# Design review of a nanobody against lipoprotein LpqN

A loop glutamine, just ahead of a helix bearing an aspartate and a methionine, marks the site where this nanobody meets lipoprotein LpqN from Intrasporangiaceae. All structures and binding effects here are model predictions, and experiments might show otherwise.

Target sequence: MSTLSYPSDRFPAPPAVSIDVPDTWEAVSAPAVALAAKQIEVNADFTPNVIIRLGTRPENDQPADALMELRGSVDQRPQAEVGEIRAVQIGEQEFHRVDVSWLDPQFGTIRQIHAFASLPREDALQDFVHVTGSCGGAGVDADVPVVEQVIASTRITR

Starting nanobody: QVQLVESGGGLVQAGGSLRLSCAASGFTVSNYNMYWYRQAPGKEREWVAAISSDEGETEYADSVKGRFTISRDNAKNTVYLQMNSLKPEDTAVYYCYVYRKKSYWGQGTQVTVSA

The two are predicted to dock like this:
């Protein structure tokens, strides 16, 4: 009989992730995300936020393919606009990014930034980091730069 | 050892055509989705085209759809980008890309489209 443990060298912990948020934002707990933050002071409109999801994928899954699947989903929404998929550096980490927007019946214009990174593992898997920043409503154009700055502060460590 | 070597770039007048090649070594191109990206001066690398590993399905960025065609020759382990109806806005360094345990980028080939 032998013991298997998590975390361990064989079953490593997920990557550690960090973001810097404005003093006007607060941490939020939500299911299925590793980390989330939202603006504290809310008007009667959309609340800007950033979430980070962590997980694993097969080792050779392409980071751009995750964003292409996202494009397909967003194309179904009213007045959808899907930006260019780009390779970007956030800190020392390569991400693939796409910006999307659509018209929401409740909040008006919604804009999201999706940034996806793949990280190697020694087994037949990759770890992924998926950062999503969301803005909407009347303040959307003013909120996008703030959300971009939060996303740009993302740090990943192992 | 994975290597990607792009070639076929050059100077061409608007409305002209070029064909880029990406010679791959260290892996079999038909087993992976393969991509072309490009980078104009002062901009980030943007995705241009993809060809899937399975049935060779292709996808294109909206800015090049109908003008560019990605293809591959499995016997030569090479991916191509046929660029037609070139515009000055297509001026960029073009990169071949694959993710195989990590990202691999070729060194790039310059395409310059004059008015």
């Amino acid at each position: 009989m032998s013991t298997l443990s998590y975390p361990s060298d064989r079953f490593p912990a997920p990557p550690a992730v960090s973001i810097d948020v404005p003093d006007t934002w607060e941490a939020v707990s939500a299911p299925a995300v590793a980390l989330a933050a939202k603006q504290i002071e809310v008007n009667a409109d959309f609340t800007p936020n950033v979430i980070i999801r962590l997980g694993t994928r097969p080792e050779n899954d392409q980071p751009a393919d995750a964003l292409m699947e996202l494009r397909g989903s967003v194309d179904q929404r009213p007045q959808a606009e899907v930006g260019e998929i780009r390779a970007v550096q956030i800190g020392e980490q390569e991400f693939h990014r796409v910006d999307v927007s659509w018209l929401d019946p409740q909040f008006g214009t919604i804009r999201q930034i999706h940034a996806f990174a793949s990280l190697p593992r020694e087994d037949a898997l990759q770890d992924f980091v998926h950062v999503t920043g969301s803005c909407g409503g009347a303040g959307v154009d003013a909120d996008v730069p703030v959300v971009e700055q939060v996303i740009a502060s993302t740090r990943i460590t192992r | 050892q994975v290597q990607l070597v792009e070639s076929g770039g050059g100077l061409v007048q608007a409305g002209g055509s070029l064909r880029l090649s990406c010679a791959a070594s260290g892996f079999t191109v038909s087993n992976y989705n393969m991509y072309w990206y490009r980078q104009a001066p002062g901009k980030e690398r943007e995705w241009v085209a993809a060809i899937s590993s399975d049935e060779g399905e292709t996808e294109y960025a909206d800015s090049v759809k109908g003008r560019f065609t990605i293809s591959r020759d499995n016997a030569k382990n090479t991916v191509y980008l046929q660029m037609n109806s070139l515009k000055p806005e297509d001026t960029a360094v073009y990169y071949c890309y694959v993710y195989r345990k990590k990202s691999y980028w070729g060194q790039g080939t310059q395409v310059t489209v004059s008015a």

Numbering runs sequentially along each chain, with no antibody scheme. Every mutation is in the binder. Each design is compared with the parent sequence, the best so far, and its mutations are carried forward only if it improves on that parent.

1. Histidine in place of Tyr97 comes with glycine in place of Ser103, both in CDR3. Tyr97 grazes the target's Gln62, Pro63, Glu94 and His96, and Ser103 hydrogen-bonds to that glutamate. The pair is predicted to leave the nanobody binding far less tightly. No reliable complex emerges, perhaps because glycine removes a hydroxyl and loosens the loop, though either mutation could be responsible.

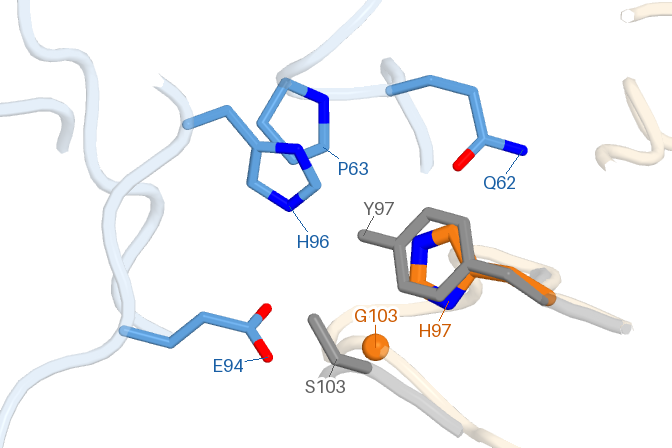
Histidine at 97 and glycine at 103 (orange, old side chains gray) are overlaid on the parent's pose near target Gln62, Pro63, Glu94 and His96 (blue). Here and below, any dashes link polar atoms that lie close in one sampled model; the discussion ignores those that don't recur across predictions.

2. This design has histidine in place of Tyr32, a CDR1 residue resting on target Asn60, and arginine in place of Ser103, the partner of target Glu94. The sequence containing both is expected to bind far more loosely. Its placement is uncertain. Arginine complements glutamate in charge, but may be too long here.

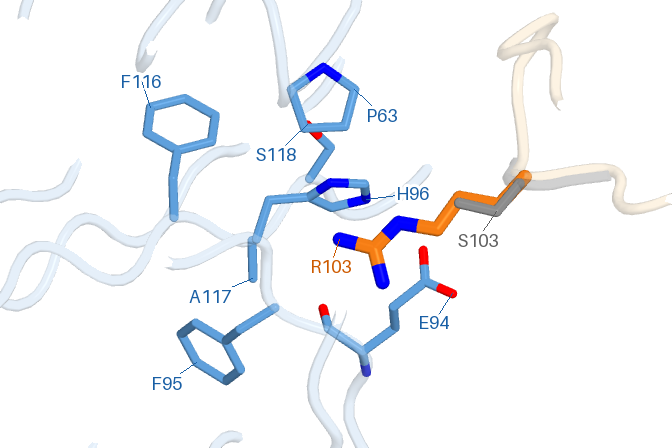
Arginine at 103 is overlaid on the parent's pose near target Glu94, His96 and Ser118.

3. Threonine in place of the lightly engaged Tyr97 accompanies tryptophan in place of Tyr99. In CDR3, Tyr99 lies against target Asn60, Gln62, Pro63 and Ser118, and its backbone hydrogen-bonds to Gln62. Against the target, the pair makes for a much worse predicted binder. With no dependable structure, the loss of one ring cannot be separated from the enlargement of the other.

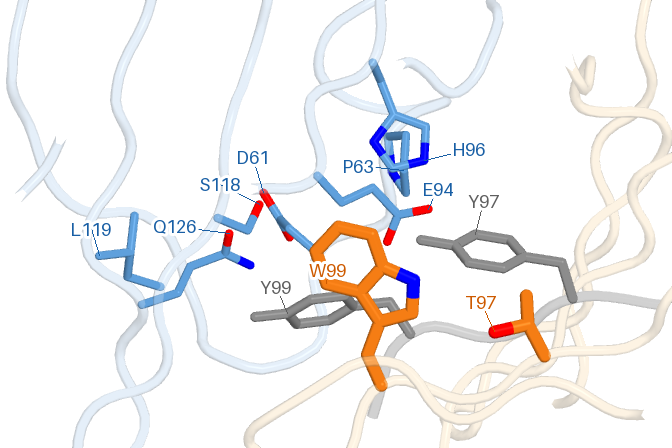
Tryptophan at 99 and threonine at 97 appear with target Pro63, Glu94, His96 and Ser118.

4. Arginine goes in place of Tyr35 in CDR1, and lysine in place of Arg100 in CDR3. Tyr35 contacts target Gln62 and Met68 and hydrogen-bonds to Asp65, while Arg100 only brushes target Asn60. Carrying both, the modelled complex appears far less stable than the parent's. It has no settled arrangement, possibly because a positive charge near target Asp65 cannot replace the ring's packing.

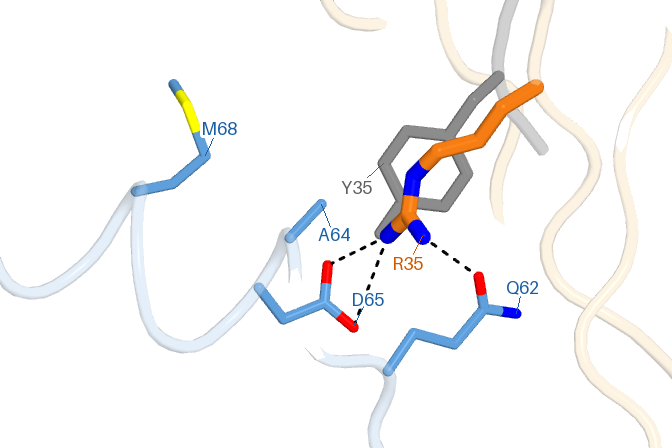
Arginine at 35 appears with target Gln62, Ala64, Asp65 and Met68.

5. Leucine in place of Val98 lengthens a CDR3 side chain that only skims target Gln62. With leucine, the binder's predicted hold tightens, and this becomes the parent sequence. Leu98 is just as marginal a contact, while Tyr99 loses its packing against target Gln62 and Lys101 its backbone hydrogen bond to target Asn60. The contacts do not explain the gain.

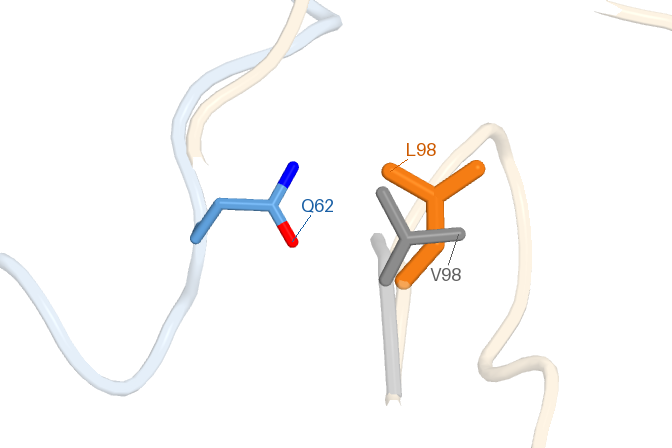
Leucine at 98 appears beside target Gln62.

6. Arginine in place of Lys102 alters a CDR3 position with no lasting target contact. In this mutant, computed binding is roughly preserved, and the parent stays. Arginine also finds no steady partner, so keeping the charge presumably changes little.

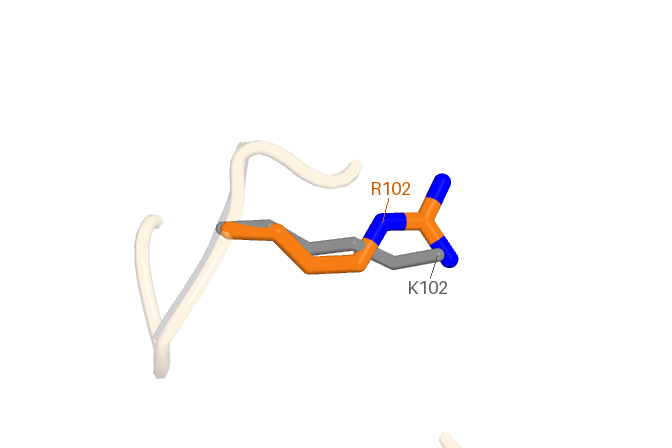
Arginine at 102 is shown with no target residue close enough to draw.

7. Threonine in place of Tyr97 now joins histidine in place of Tyr99. In this parent, Tyr97 touches and hydrogen-bonds to target His96, while Tyr99 meets target Gln62, Pro63 and Ser118. The mutations are expected to leave the nanobody binding much less tightly. No trustworthy pose results, and the smaller side chains may leave this surface underfilled.

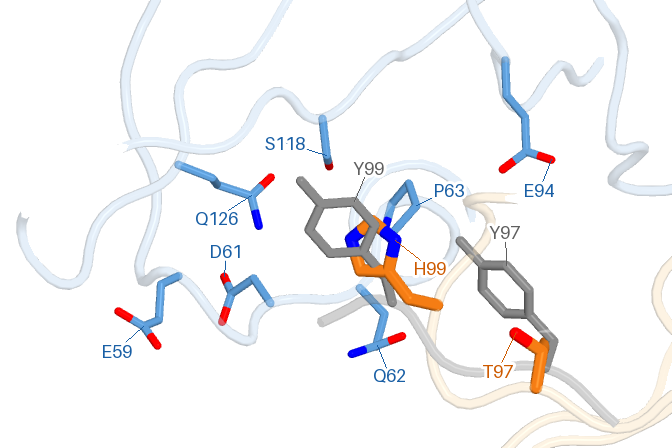
Histidine at 99 and threonine at 97 are overlaid on the parent's pose near target Gln62, Pro63, Glu94 and Ser118.

8. Tryptophan goes in place of both Tyr32, which leans on target Asn60, and Ser103, which hydrogen-bonds to target Glu94. The sequence containing them is predicted to bind far more loosely. Trp32 spans target Glu59 and Asn60. Trp103 presses on target Glu94 without a hydrogen bond, although Tyr97 gains one to it, and the binder's own Glu59 reaches target Met68. The added contacts may not repay the cost of bulky rings against polar residues.

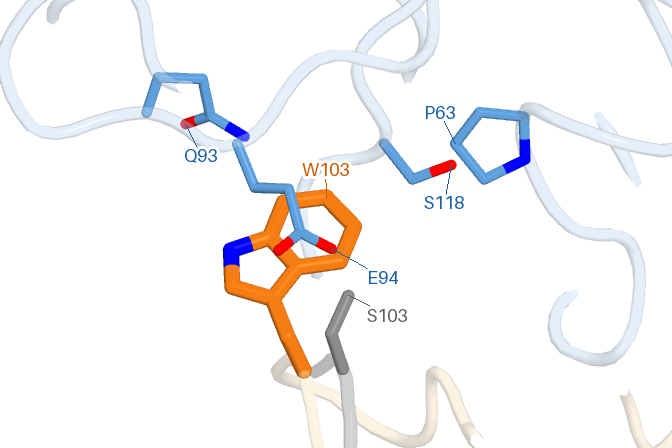
Tryptophan at 103 appears with target Pro63, Gln93, Glu94 and Ser118.

9. Lysine in place of Leu98, which grazes target Gln62, comes with histidine in place of Tyr99, which covers target Pro63 and Ser118. Against the target, these make for a far worse computed binder. Its position is unresolved, and either the new charge or the smaller ring could be the cause.

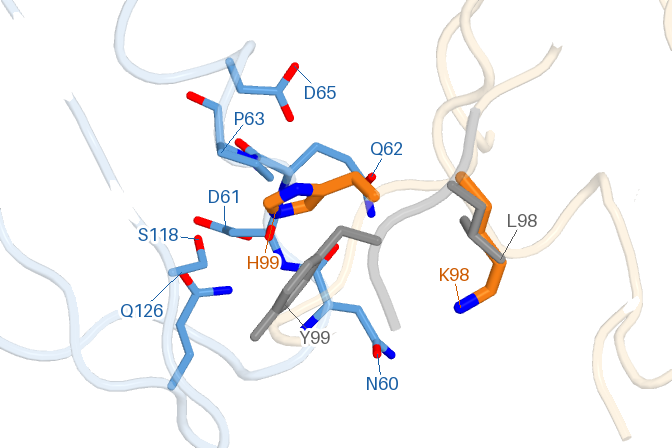
Histidine at 99 and lysine at 98 are overlaid on the parent's pose near target Gln62, Pro63, Asp65 and Ser118.

10. Tryptophan in place of Tyr99 is paired with threonine in place of Ser103. The tyrosine meets target Gln62, Pro63 and Ser118, and the serine bonds to target Glu94. Carrying both, the modelled complex appears more stable, and this design becomes the parent. Trp99 keeps the backbone bond and spreads onto target Leu119, Pro120 and Gln126, while Thr103 adds packing to its hydrogen bond. Asn33 also regains a backbone bond to target Gln62. Fuller coverage plausibly helps, though neither mutation is isolated. The result suggests that design 3 suffers from losing Tyr97.

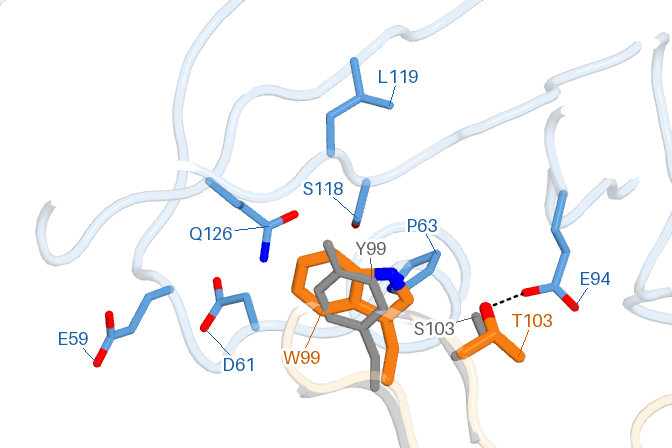
Tryptophan at 99 and threonine at 103 appear with target Pro63, Glu94, Ser118, Leu119 and Gln126.

11. Tryptophan goes in place of Tyr35, and arginine in place of Lys101 in CDR3. Tyr35 now contacts target Ala64 and Met68 and hydrogen-bonds to Asp65, while Lys101 hardly reaches target Glu59, Pro120 and Arg121. With these mutations the predicted hold tightens, giving a new parent. Trp35 still bonds to target Asp65 and extends its packing to Gln62 and Ile85. Arg101 rests on target Pro120, hydrogen-bonds to the Arg121 backbone and forms a salt bridge with Glu122. Framework Trp47 also engages target Glu84, while Asn33 loses its backbone bond. The broader ring, the charge pair or both may account for the gain.

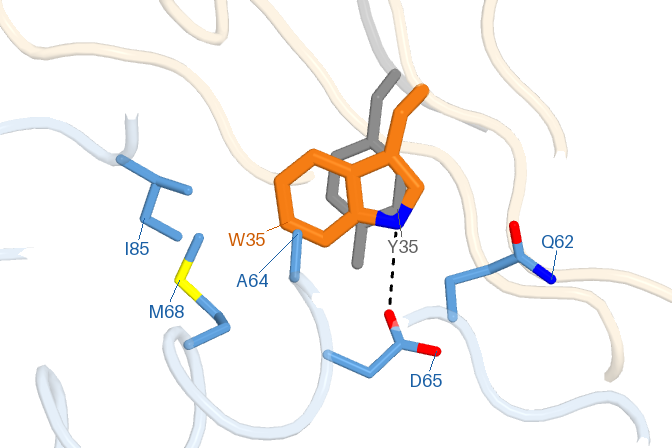
Tryptophan at 35 appears with target Gln62, Ala64, Asp65, Met68 and Ile85.

12. Aspartate goes in place of Tyr32, which now both touches and hydrogen-bonds to target Asn60. Predicted binding of this mutant is greatly diminished. No credible complex forms, likely because the ring is gone and a negative charge approaches a target loop containing Glu59 and Asp61.

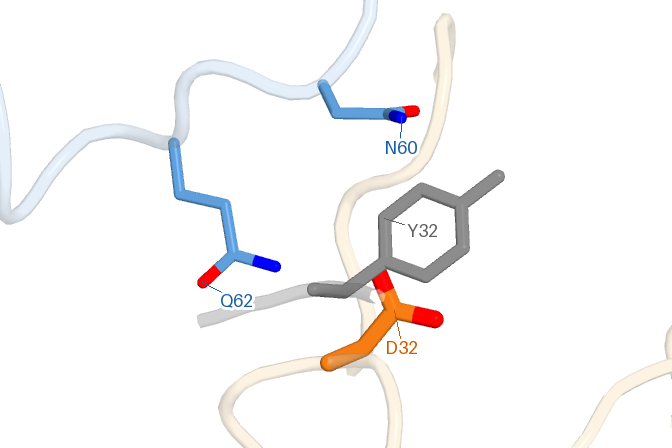
Aspartate at 32 appears with target Asn60 and Gln62.

13. Histidine goes in place of Arg101, the partner of target Pro120, Arg121 and Glu122. This is predicted to leave the nanobody binding far less tightly. The pose is uncertain, but histidine, shorter and mostly neutral, probably cannot maintain the salt bridge.

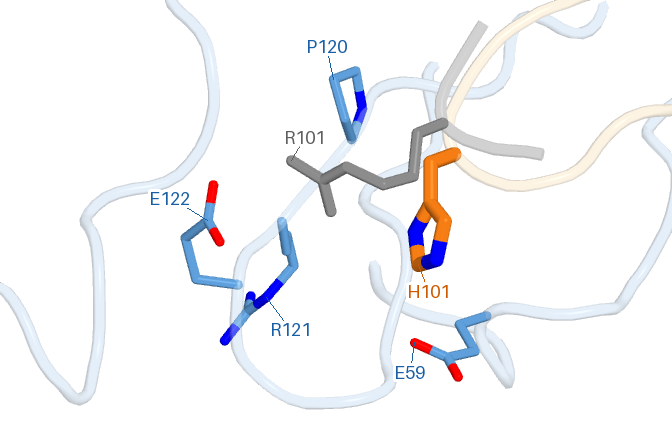
Histidine at 101 is overlaid on the parent's pose near target Glu59, Pro120, Arg121 and Glu122.

14. Aspartate in place of Asn33 in CDR1 accompanies tyrosine in place of Trp99. Asn33 hydrogen-bonds to target Asp65, and Trp99 covers the patch around target Leu119. The sequence containing both is expected to bind much more loosely. Asp33 sits near the like charge of target Asp65, Tyr99 gives up packing against target Leu119, Pro120 and Gln126, and Trp47 releases target Glu84. Repulsion and lost packing may both contribute.

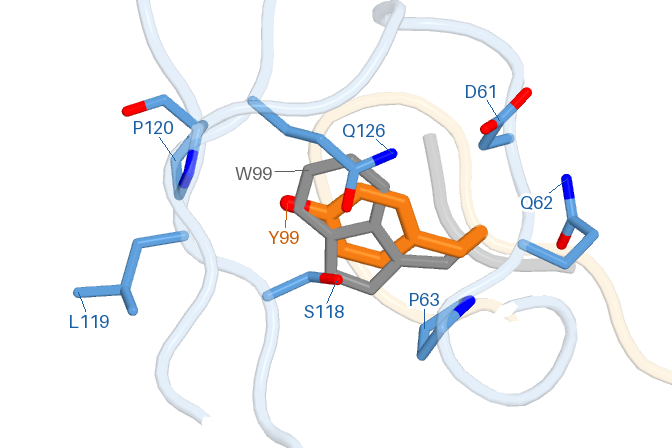
Tyrosine at 99 appears with target Pro63, Ser118, Leu119, Pro120 and Gln126.

15. Tryptophan goes in place of the binder's Glu59 in CDR2, and tyrosine in place of Leu98. The old residues only brush target Met68 and Gln62, respectively. Against the target, the pair makes for a worse predicted binder. Trp59 reaches target Val144, Pro145 and Glu148, but Tyr98 has no steady partner. Trp35 loses packing against target Asp65, and Trp47 its hydrogen bond to target Glu84, so the new patch may come at the central site's expense.

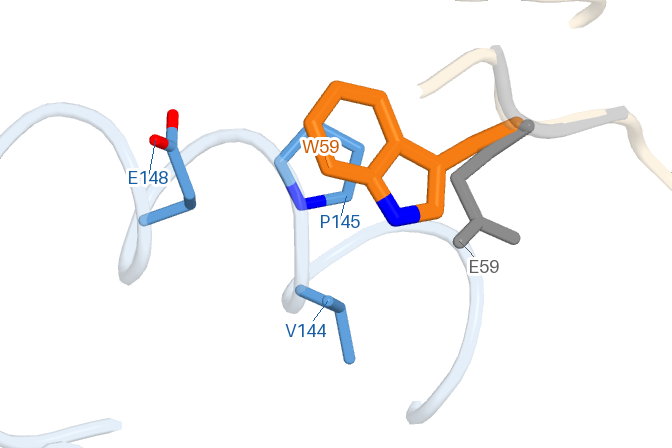
Tryptophan at 59 appears near target Val144, Pro145 and Glu148, with the parent overlaid on the new pose.

16. Tyrosine goes in place of Asn33, which lies against target Asp65 and hydrogen-bonds to it. Carrying tyrosine, the modelled complex appears far less stable than the parent's. No reliable placement is found, and the ring may be too large for a position that suits a short amide.

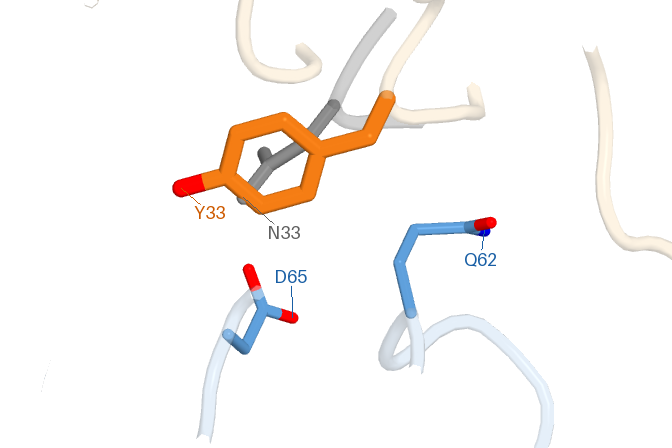
Tyrosine at 33 appears with target Gln62 and Asp65.

Design 11 is the best overall and is predicted to bind far better than the start. It carries Trp35, Leu98, Trp99, Arg101 and Thr103.

Final sequence: QVQLVESGGGLVQAGGSLRLSCAASGFTVSNYNMWWYRQAPGKEREWVAAISSDEGETEYADSVKGRFTISRDNAKNTVYLQMNSLKPEDTAVYYCYLWRRKTYWGQGTQVTVSA

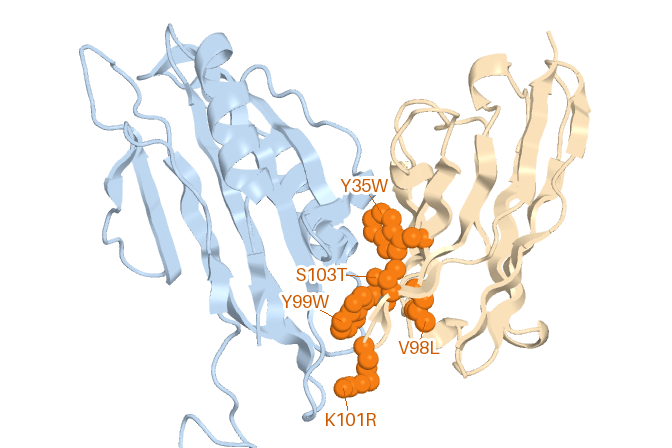
The final complex shows the target in pale blue, the binder in pale orange and the mutated side chains as orange spheres.

The predictions favor broad aromatic rings at binder positions 35 and 99, with Trp35 over the target helix at Asp65 and Met68, and Trp99 between target Pro63 and Pro120. They also favor a long cation at 101 for target Glu122 and a small hydroxyl side chain at 103 for target Glu94. These gains come in pairs, so individual shares are uncertain. Leucine is preferred to valine at 98 for no evident reason.

The favored designs keep Tyr32 on target Asn60, a small neutral amide at 33 for target Asp65, and Tyr97 beside target Glu94 and His96. The framework contributes too, though it is never varied: Arg45 and Trp47 pair backbones with target Ala87 and Ile85, while Tyr37, Glu44 and Trp105 engage target His96, Arg86 and Glu94, respectively. The predictions argue against aspartate at 32, tyrosine at 33 and histidine at 101. On the weaker evidence of paired mutations, they also disfavor an acid at 33, arginine at 35, smaller residues at 97 or 99, and glycine or bulky residues at 103.